# Tuning an antibody against a BlaI/MecI/CopY family regulator

The starting design is an antibody Fv modelled against a BlaI/MecI/CopY family transcriptional regulator from Streptomyces.

Target: MGAGTPATAVRRGRRRASGALECEVLAALRRAGTPLTPREVQRELPGALTYCTVVIILRRLHGKHMLTRTPRGRGYAYAAV

Starting design: VH: QVQLQESGPGLVKPSETLSLTCTVSGFSLSTGQSHWVRQAPGKGLEWLGVINALGMWKYNTPFTSRLTISVDTSKNQFSLKLSSVTAADTAVYYCARGGLTSDDHWGQGTLVTVSS VL: EIVLTQSPDFQSVTPKEKVTITCRASQSVFSYLHWYQQKPDQSPKLLIKHATTLLSGIPSRFSGSGSGTDFTLTINSLEAEDAATYYCQQDLQLPLTFGQGTKLEIK

Co-folded model of the target and the binder:
Amino acid sequence: MGAGTPATAVRRGRRRASGALECEVLAALRRAGTPLTPREVQRELPGALTYCTVVIILRRLHGKHMLTRTPRGRGYAYAAV
Amino acid sequence: QVQLQESGPGLVKPSETLSLTCTVSGFSLSTGQSHWVRQAPGKGLEWLGVINALGMWKYNTPFTSRLTISVDTSKNQFSLKLSSVTAADTAVYYCARGGLTSDDHWGQGTLVTVSS
Amino acid sequence: EIVLTQSPDFQSVTPKEKVTITCRASQSVFSYLHWYQQKPDQSPKLLIKHATTLLSGIPSRFSGSGSGTDFTLTINSLEAEDAATYYCQQDLQLPLTFGQGTKLEIK
Repeated sequence: MGAGTPATAVRRGRRRASGALECEVLAALRRAGTPLTPREVQRELPGALTYCTVVIILRRLHGKHMLTRTPRGRGYAYAAV
Repeated sequence: QVQLQESGPGLVKPSETLSLTCTVSGFSLSTGQSHWVRQAPGKGLEWLGVINALGMWKYNTPFTSRLTISVDTSKNQFSLKLSSVTAADTAVYYCARGGLTSDDHWGQGTLVTVSS
Repeated sequence: EIVLTQSPDFQSVTPKEKVTITCRASQSVFSYLHWYQQKPDQSPKLLIKHATTLLSGIPSRFSGSGSGTDFTLTINSLEAEDAATYYCQQDLQLPLTFGQGTKLEIK
């Protein structure tokens, strides 16, 4: 049972502003200059960000029309300028 | 080894278009970002704009009406056109690669003088 | 637009002394702050990326610190070859911006 595993819910004991994480993801995509999958974005942002968090941020930025995306495997690769 | 080289006329008349090409070797323009930066004599660095191989671009606000950056991945070149130039556009123009921050590579720069 | 303000604008320094250059951002850039060295008639050369990471081939007397809005470049024991202009630069958001530069000269 994965429900109620406090360690995954209590990472570094702090909160990043949503806009701050979005800026970091956007910067990584700009540095790459090519479409990146969420795994590739995660790799560009070494830290404690989970895959799921990266996916959520990418979908949010795409929903704001700040990213483009193309199908890649079972998901998407994302691009920004 | 990665090399970038700016080329183009060193003298441009006022009101005409400044046109430069950056030729890249040792690295493919199919990834990463390609930047233009300039530096007026005795002054600081000024970012002009960026383009990537997908054709996505962004220009610095003062230049949005005059600047065009383009990329030709088959020639491994990217270019700068700045229209309606004045003496204020006299500067050393640099091309740069690698997002400016990671495995950063700059051309040697080329002085463009705007004079009658 | 994120404005980067360096201090000092100019410093004349005796060899072997410690030099500290600061860069203040008008809003947080987290660690997306980089330091360049530019010698006369040369293109800028990246010294430190992501606030603290020294690039390969850069002497260990150079170091960077800070995060958020306040950043410092330190030259622990100045060498004659370090006479140059130093720029901070942020790439968190477009437009990319540079500090106004800090010129170091040798006494």

Numbering runs sequentially along each chain, and antibody residues carry a VH or VL label. VH G32 forms a backbone hydrogen bond with target A32, and VH Q33 rests against target R30. VH V50, L54 and M56 together cover target T34, P35 and A79 to V81. VL F30, Y32 and L92 meet a target helix at A20, A27 and C23, respectively, while VL L94 reaches target V81.

All structures and effects on binding here are computed, not measured. Each variant is built from, and compared with, the best design so far, called the incumbent.

## 1. VH G32L and W57Y

What happens when a glycine gains a side chain and a tryptophan becomes tyrosine?

Prediction: The variant scores below the incumbent. VH G32 originally bonds to the backbone of target A32, and VH W57 grazes target V81. The variant has no reliable pose. Leucine may crowd the backbone contact, but either mutation could be responsible.

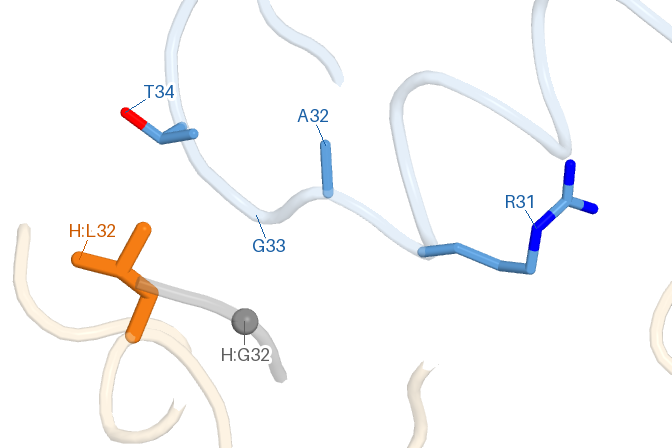
VH G32L, overlaid on the earlier pose near target A32 and G33, with the old side chain gray, the new orange and target residues blue. Only one of the repeated predictions is pictured each time, with dashes for its possible hydrogen bonds; only those that persist from model to model count as bonds in the text.

## 2. VL Q93Y

Does an aromatic ring suit this CDR-L3 position?

Prediction: The modelled interaction gets weaker. VL Q93 only brushes target R30, and with tyrosine the antibody's placement becomes uncertain. A broad, rigid ring may be hard to accommodate here.

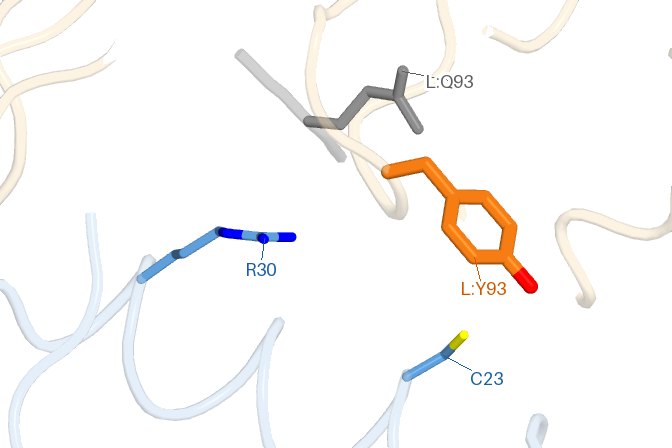
VL Q93Y beside target C23 and R30.

## 3. VH Q33L

How does leucine fare in place of this CDR-H1 glutamine?

Prediction: It underperforms badly in silico. Glutamine lies against target R30, whereas leucine yields no dependable pose. Their sizes are similar, so the shape of leucine may be the difficulty.

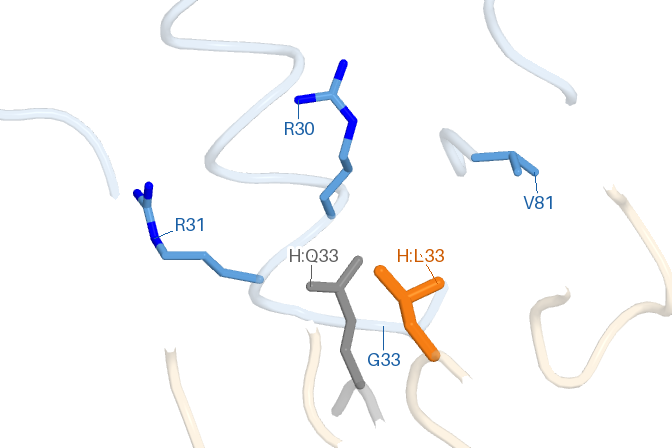
VH Q33L among target R30, R31, G33 and V81.

## 4. VL D91Q

What follows when an aspartate becomes a longer, neutral glutamine?

Prediction: The mutation is predicted to diminish binding sharply. VL D91 has no consistent target contact, yet the variant cannot be placed with confidence. The contacts do not explain this loss.

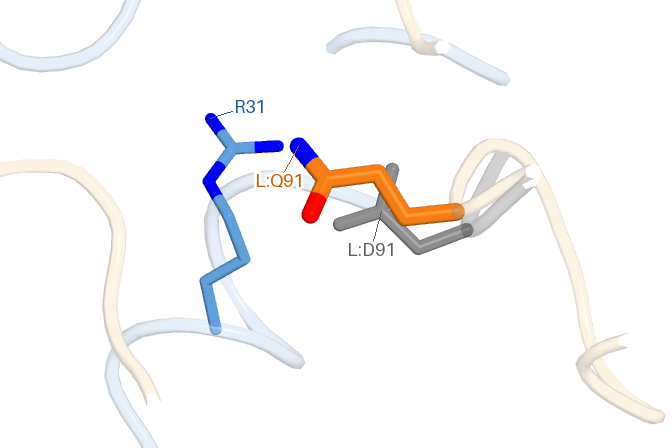
VL D91Q, overlaid on the earlier pose near target R31.

## 5. VH Q33I

What does isoleucine, an isomer of leucine, do at VH position 33?

Prediction: The variant scores far above the incumbent and replaces it. VH I33 still lies against target R30, but the pose shifts. VL F30 now touches target E24, VL Y32 hydrogen-bonds to that same glutamate, and VL D91 gains a backbone hydrogen bond with target R30. Since leucine is similarly hydrophobic, the benefit probably comes from isoleucine's branching next to the backbone.

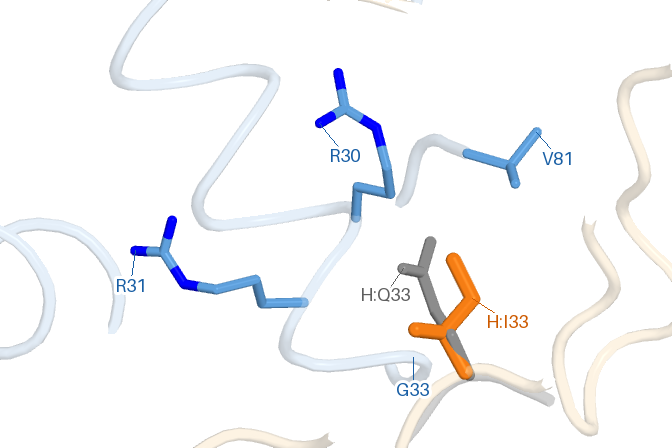
VH Q33I among target R30, R31, G33 and V81.

## 6. VH N52S

Can a smaller polar residue stand in for this CDR-H2 asparagine?

Prediction: Serine is predicted to be very harmful. VH N52 lightly touches target G33, A80 and V81, and no convincing pose emerges without it. Its amide may help shape the antibody loop, a role that light contacts would understate.

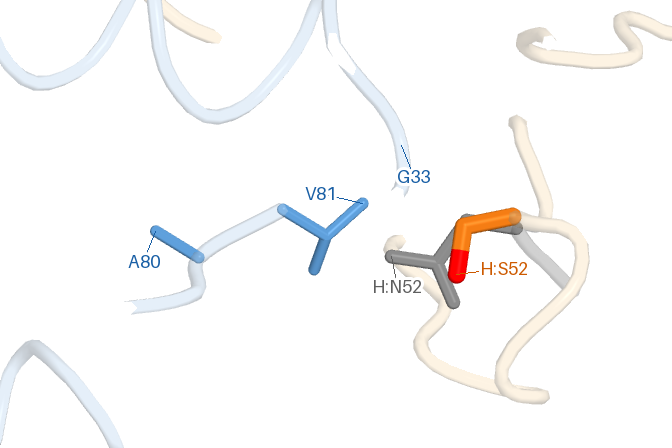
VH N52S, overlaid on the earlier pose near target G33, A80 and V81.

## 7. VL Q93M

How does methionine compare with glutamine at VL position 93?

Prediction: It outperforms glutamine in silico and is carried forward. VL Q93 skims target C23 and R30, while methionine settles against C23. A flexible, nonpolar chain plausibly suits that cysteine better than an amide or a rigid tyrosine ring.

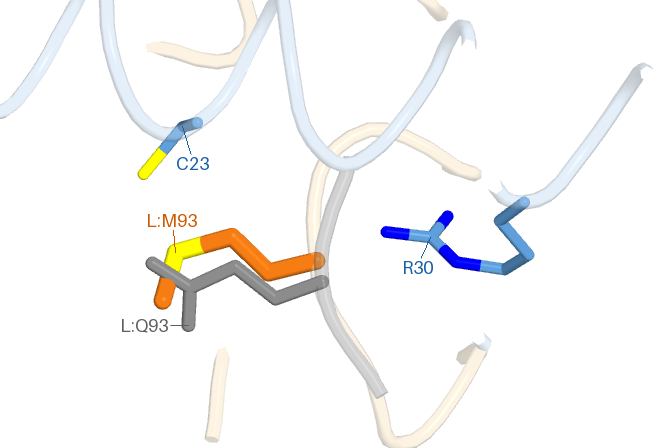
VL Q93M beside target C23 and R30.

## 8. VL L92K

What if the neighboring leucine becomes a positively charged lysine?

Prediction: The modelled interaction gets much weaker. VL L92 sits against target C23 and E24 and makes a backbone hydrogen bond with target R30. Lysine leaves the pose unresolved despite the nearby glutamate, suggesting that nonpolar fit matters more here than charge pairing.

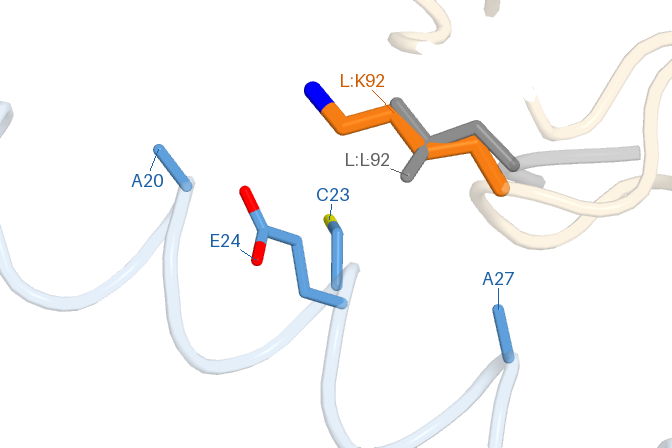
VL L92K near target A20, C23, E24 and A27.

## 9. VH A53H and VL F30I

What comes of adding a histidine to VH while trading a VL phenylalanine for isoleucine?

Prediction: The pair is predicted to boost binding, and both mutations join the incumbent. Where VH A53 hardly reaches target G33, histidine hydrogen-bonds to its backbone and leans on target T34. VL I30 keeps phenylalanine's contact with target E24 but gives up A20, and VL Y32 picks up target A27. This comparison alone cannot divide the credit.

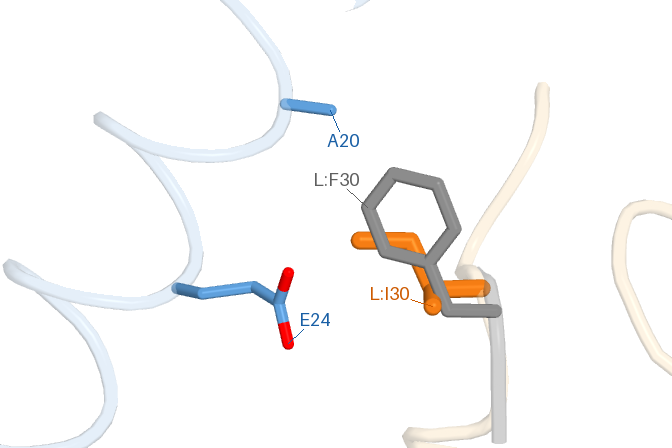
VL F30I beside target A20 and E24.

## 10. VH G32V and I33W

Is there room for larger side chains at these adjacent CDR-H1 positions?

Prediction: The variant scores far below the incumbent. With no trustworthy pose, neither the backbone bond from VH G32 to target A32 nor the contact of VH I33 with target R30 has a clear counterpart. Crowding by either mutation is plausible.

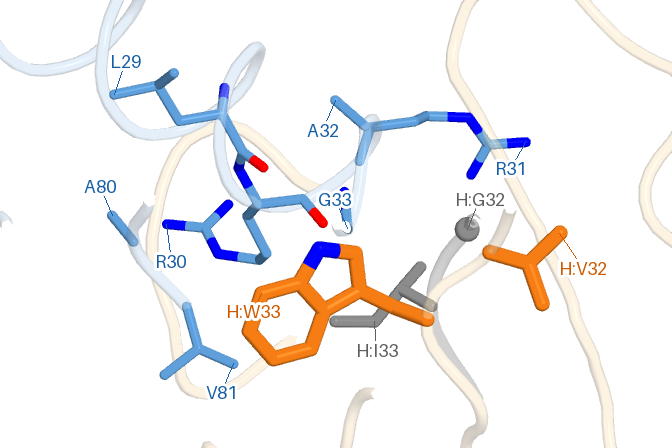
VH G32V and I33W, overlaid on the earlier pose near target L29 to G33, A80 and V81.

## 11. VL I30F

What happens if phenylalanine returns while VH H53 stays?

Prediction: The reversal strongly underperforms in silico. Phenylalanine contacts target R16 and A20 instead of E24. VH N52 gains contact with target V81, but VH T31 loses target T34, and VH G99 and L100 both lose target R31. This isolates the value of VL I30 in this setting, with effects reaching into the other chain.

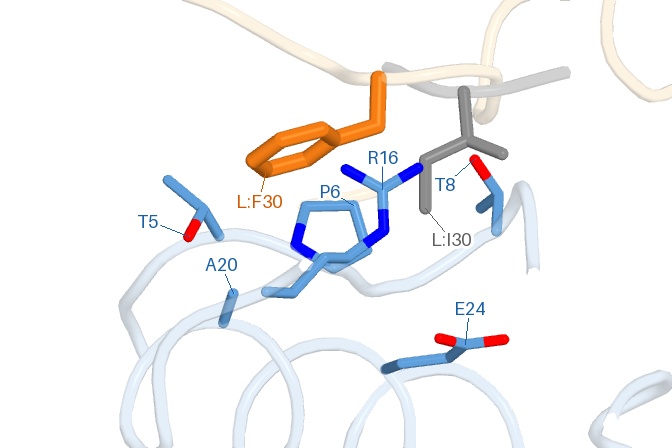
VL I30F with target residues including R16, A20 and E24.

## 12. VH D103N

Does it matter if this CDR-H3 aspartate keeps its shape but loses its charge?

Prediction: Binding is predicted to diminish greatly. VH D103 only grazes target R31, and asparagine holds no lasting contact. The pose shifts: VH K58 gains a hydrogen bond to the backbone of target V81, but VH T31, M56 and G99 lose target T34, A80 and R31, respectively. The negative charge may help position the loop near the arginine.

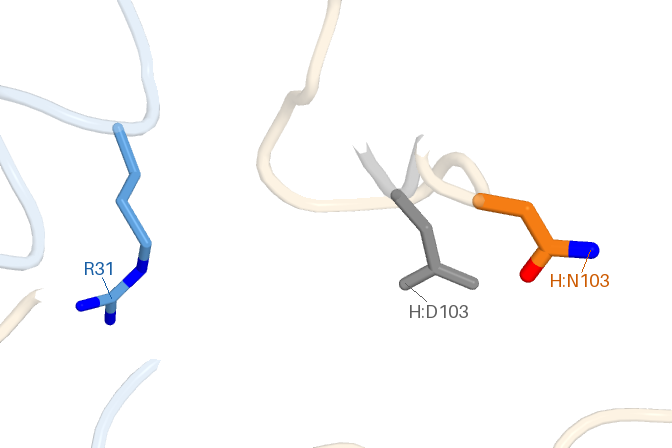
VH D103N near target R31.

## 13. VH G99F and L100Y

How does CDR-H3 respond to two aromatic residues?

Prediction: Together they are predicted to be highly harmful. In the incumbent, VH G99 makes a backbone hydrogen bond with target R31, and VH L100 nestles among target R31, A32, L36 and E44. The variant finds no credible placement, perhaps because the rings overfill this space.

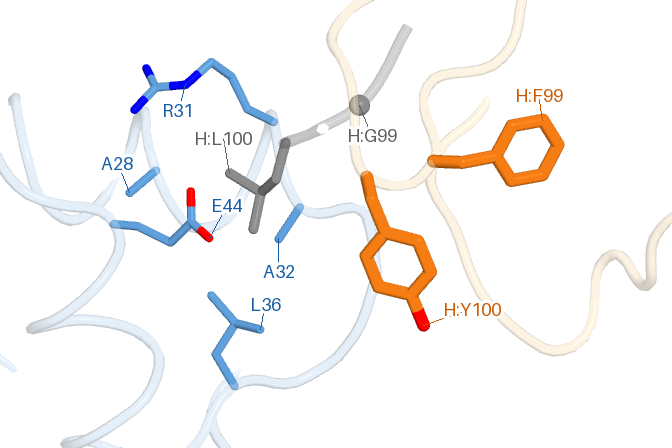
VH G99F and L100Y near target A28, R31, A32, L36 and E44.

## 14. VH L100F

What about a single ring, with the glycine retained?

Prediction: The variant scores below the incumbent. Phenylalanine keeps leucine's contacts with target A32 and E44 and forms a backbone hydrogen bond with target R31, but misses target L36. VH G99 and S102 lose their backbone bonds to target R31, and VH T31 loses target T34. The ring seems to fit at its neighbors' expense.

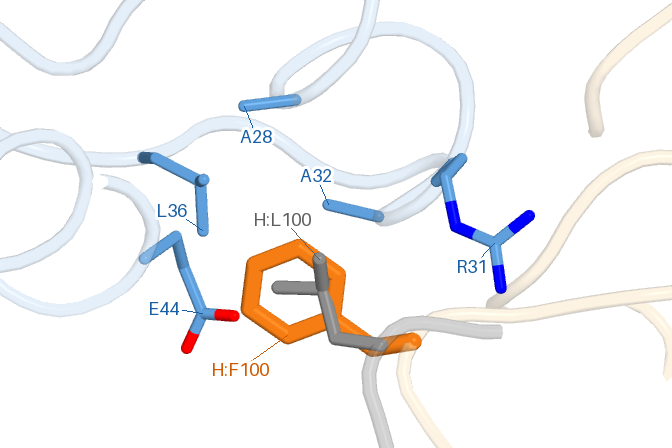
VH L100F near target A28, R31, A32, L36 and E44.

## 15. VL L92W

Does a large, uncharged side chain suit VL position 92?

Prediction: The modelled interaction gets far weaker. Leucine fits against target C23 and E24, while tryptophan leaves the pose in doubt. Taken with the lysine variant, this suggests a preference for a nonpolar residue of moderate size.

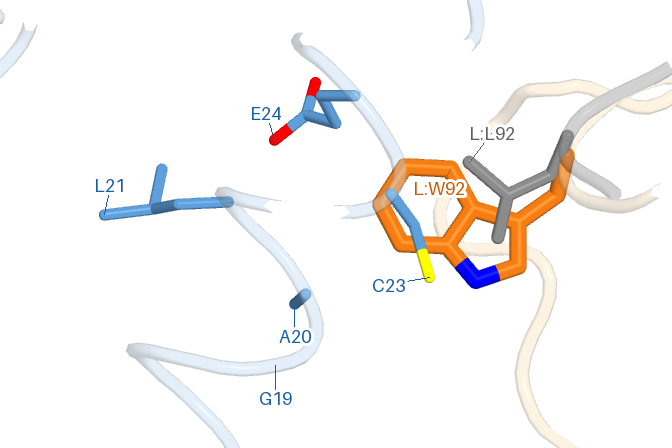
VL L92W, overlaid on the earlier pose near target A20, C23 and E24.

## 16. VH L54I and VL Y32R

What results from pairing a leucine isomer with a switch from tyrosine to arginine?

Prediction: The pair underperforms by a wide margin in silico. VH L54 rests on target P35, while VL Y32 lies against target E24 and A27 and hydrogen-bonds to E24. The variant has no secure pose. Arginine may be unable to reproduce the ring's fit, although the VH mutation could also be responsible.

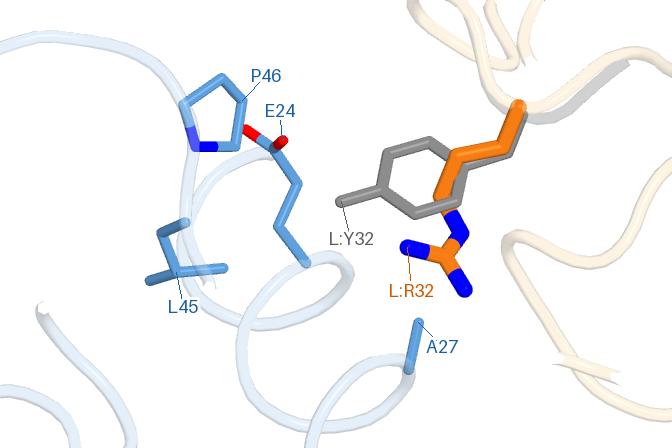
VL Y32R, overlaid on the earlier pose near target E24, A27, L45 and P46.

## The final design and what the target wants

The best design is variant 9, carrying VH Q33I and A53H with VL F30I and Q93M. It scores far above the start, and its interface is predicted with confidence.

Final design: VH: QVQLQESGPGLVKPSETLSLTCTVSGFSLSTGISHWVRQAPGKGLEWLGVINHLGMWKYNTPFTSRLTISVDTSKNQFSLKLSSVTAADTAVYYCARGGLTSDDHWGQGTLVTVSS VL: EIVLTQSPDFQSVTPKEKVTITCRASQSVISYLHWYQQKPDQSPKLLIKHATTLLSGIPSRFSGSGSGTDFTLTINSLEAEDAATYYCQQDLMLPLTFGQGTKLEIK

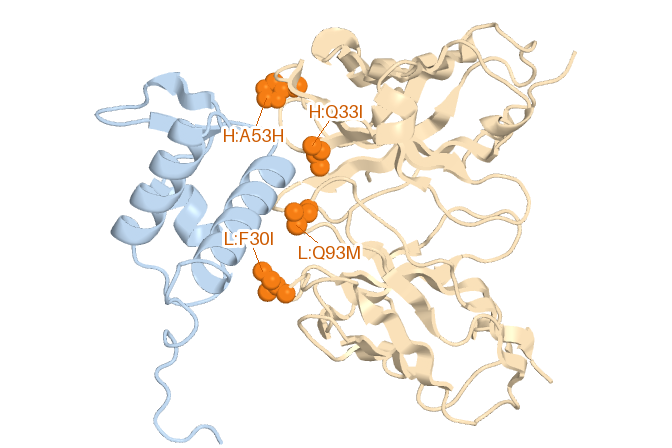
The final complex, with the target pale blue, the antibody pale orange and side chains that differ from the start as orange spheres.

The predictions favor a close fit around target R30 to T34. Isoleucine at VH 33 meets target R30, while VH G32 bonds to the backbone of target A32. Target R31 receives backbone hydrogen bonds from VH G99 and S102, a salt bridge from VH D104 and nonpolar contact from VH L100. VH N52 and H53 border target G33, though histidine shows no independent benefit. Nearby, nonpolar VH V50, L54 and M56 cover target P35 and A79 to V81.

Along the target helix at C23, E24 and A27, the predictions favor medium-sized nonpolar side chains at VL 30, 92 and 93, alongside the hydrogen-bonding ring of VL Y32.

They disfavor the aromatic replacements tried at VL 30, 92 and 93 and VH 100, as well as lysine at VL 92 and leucine at VH 33. Replacing VH G32 or G99 also looks risky, though these change only in paired mutations. Finally, they favor keeping VH N52, VH D103 and VL D91, where even modest chemical changes carry large predicted costs.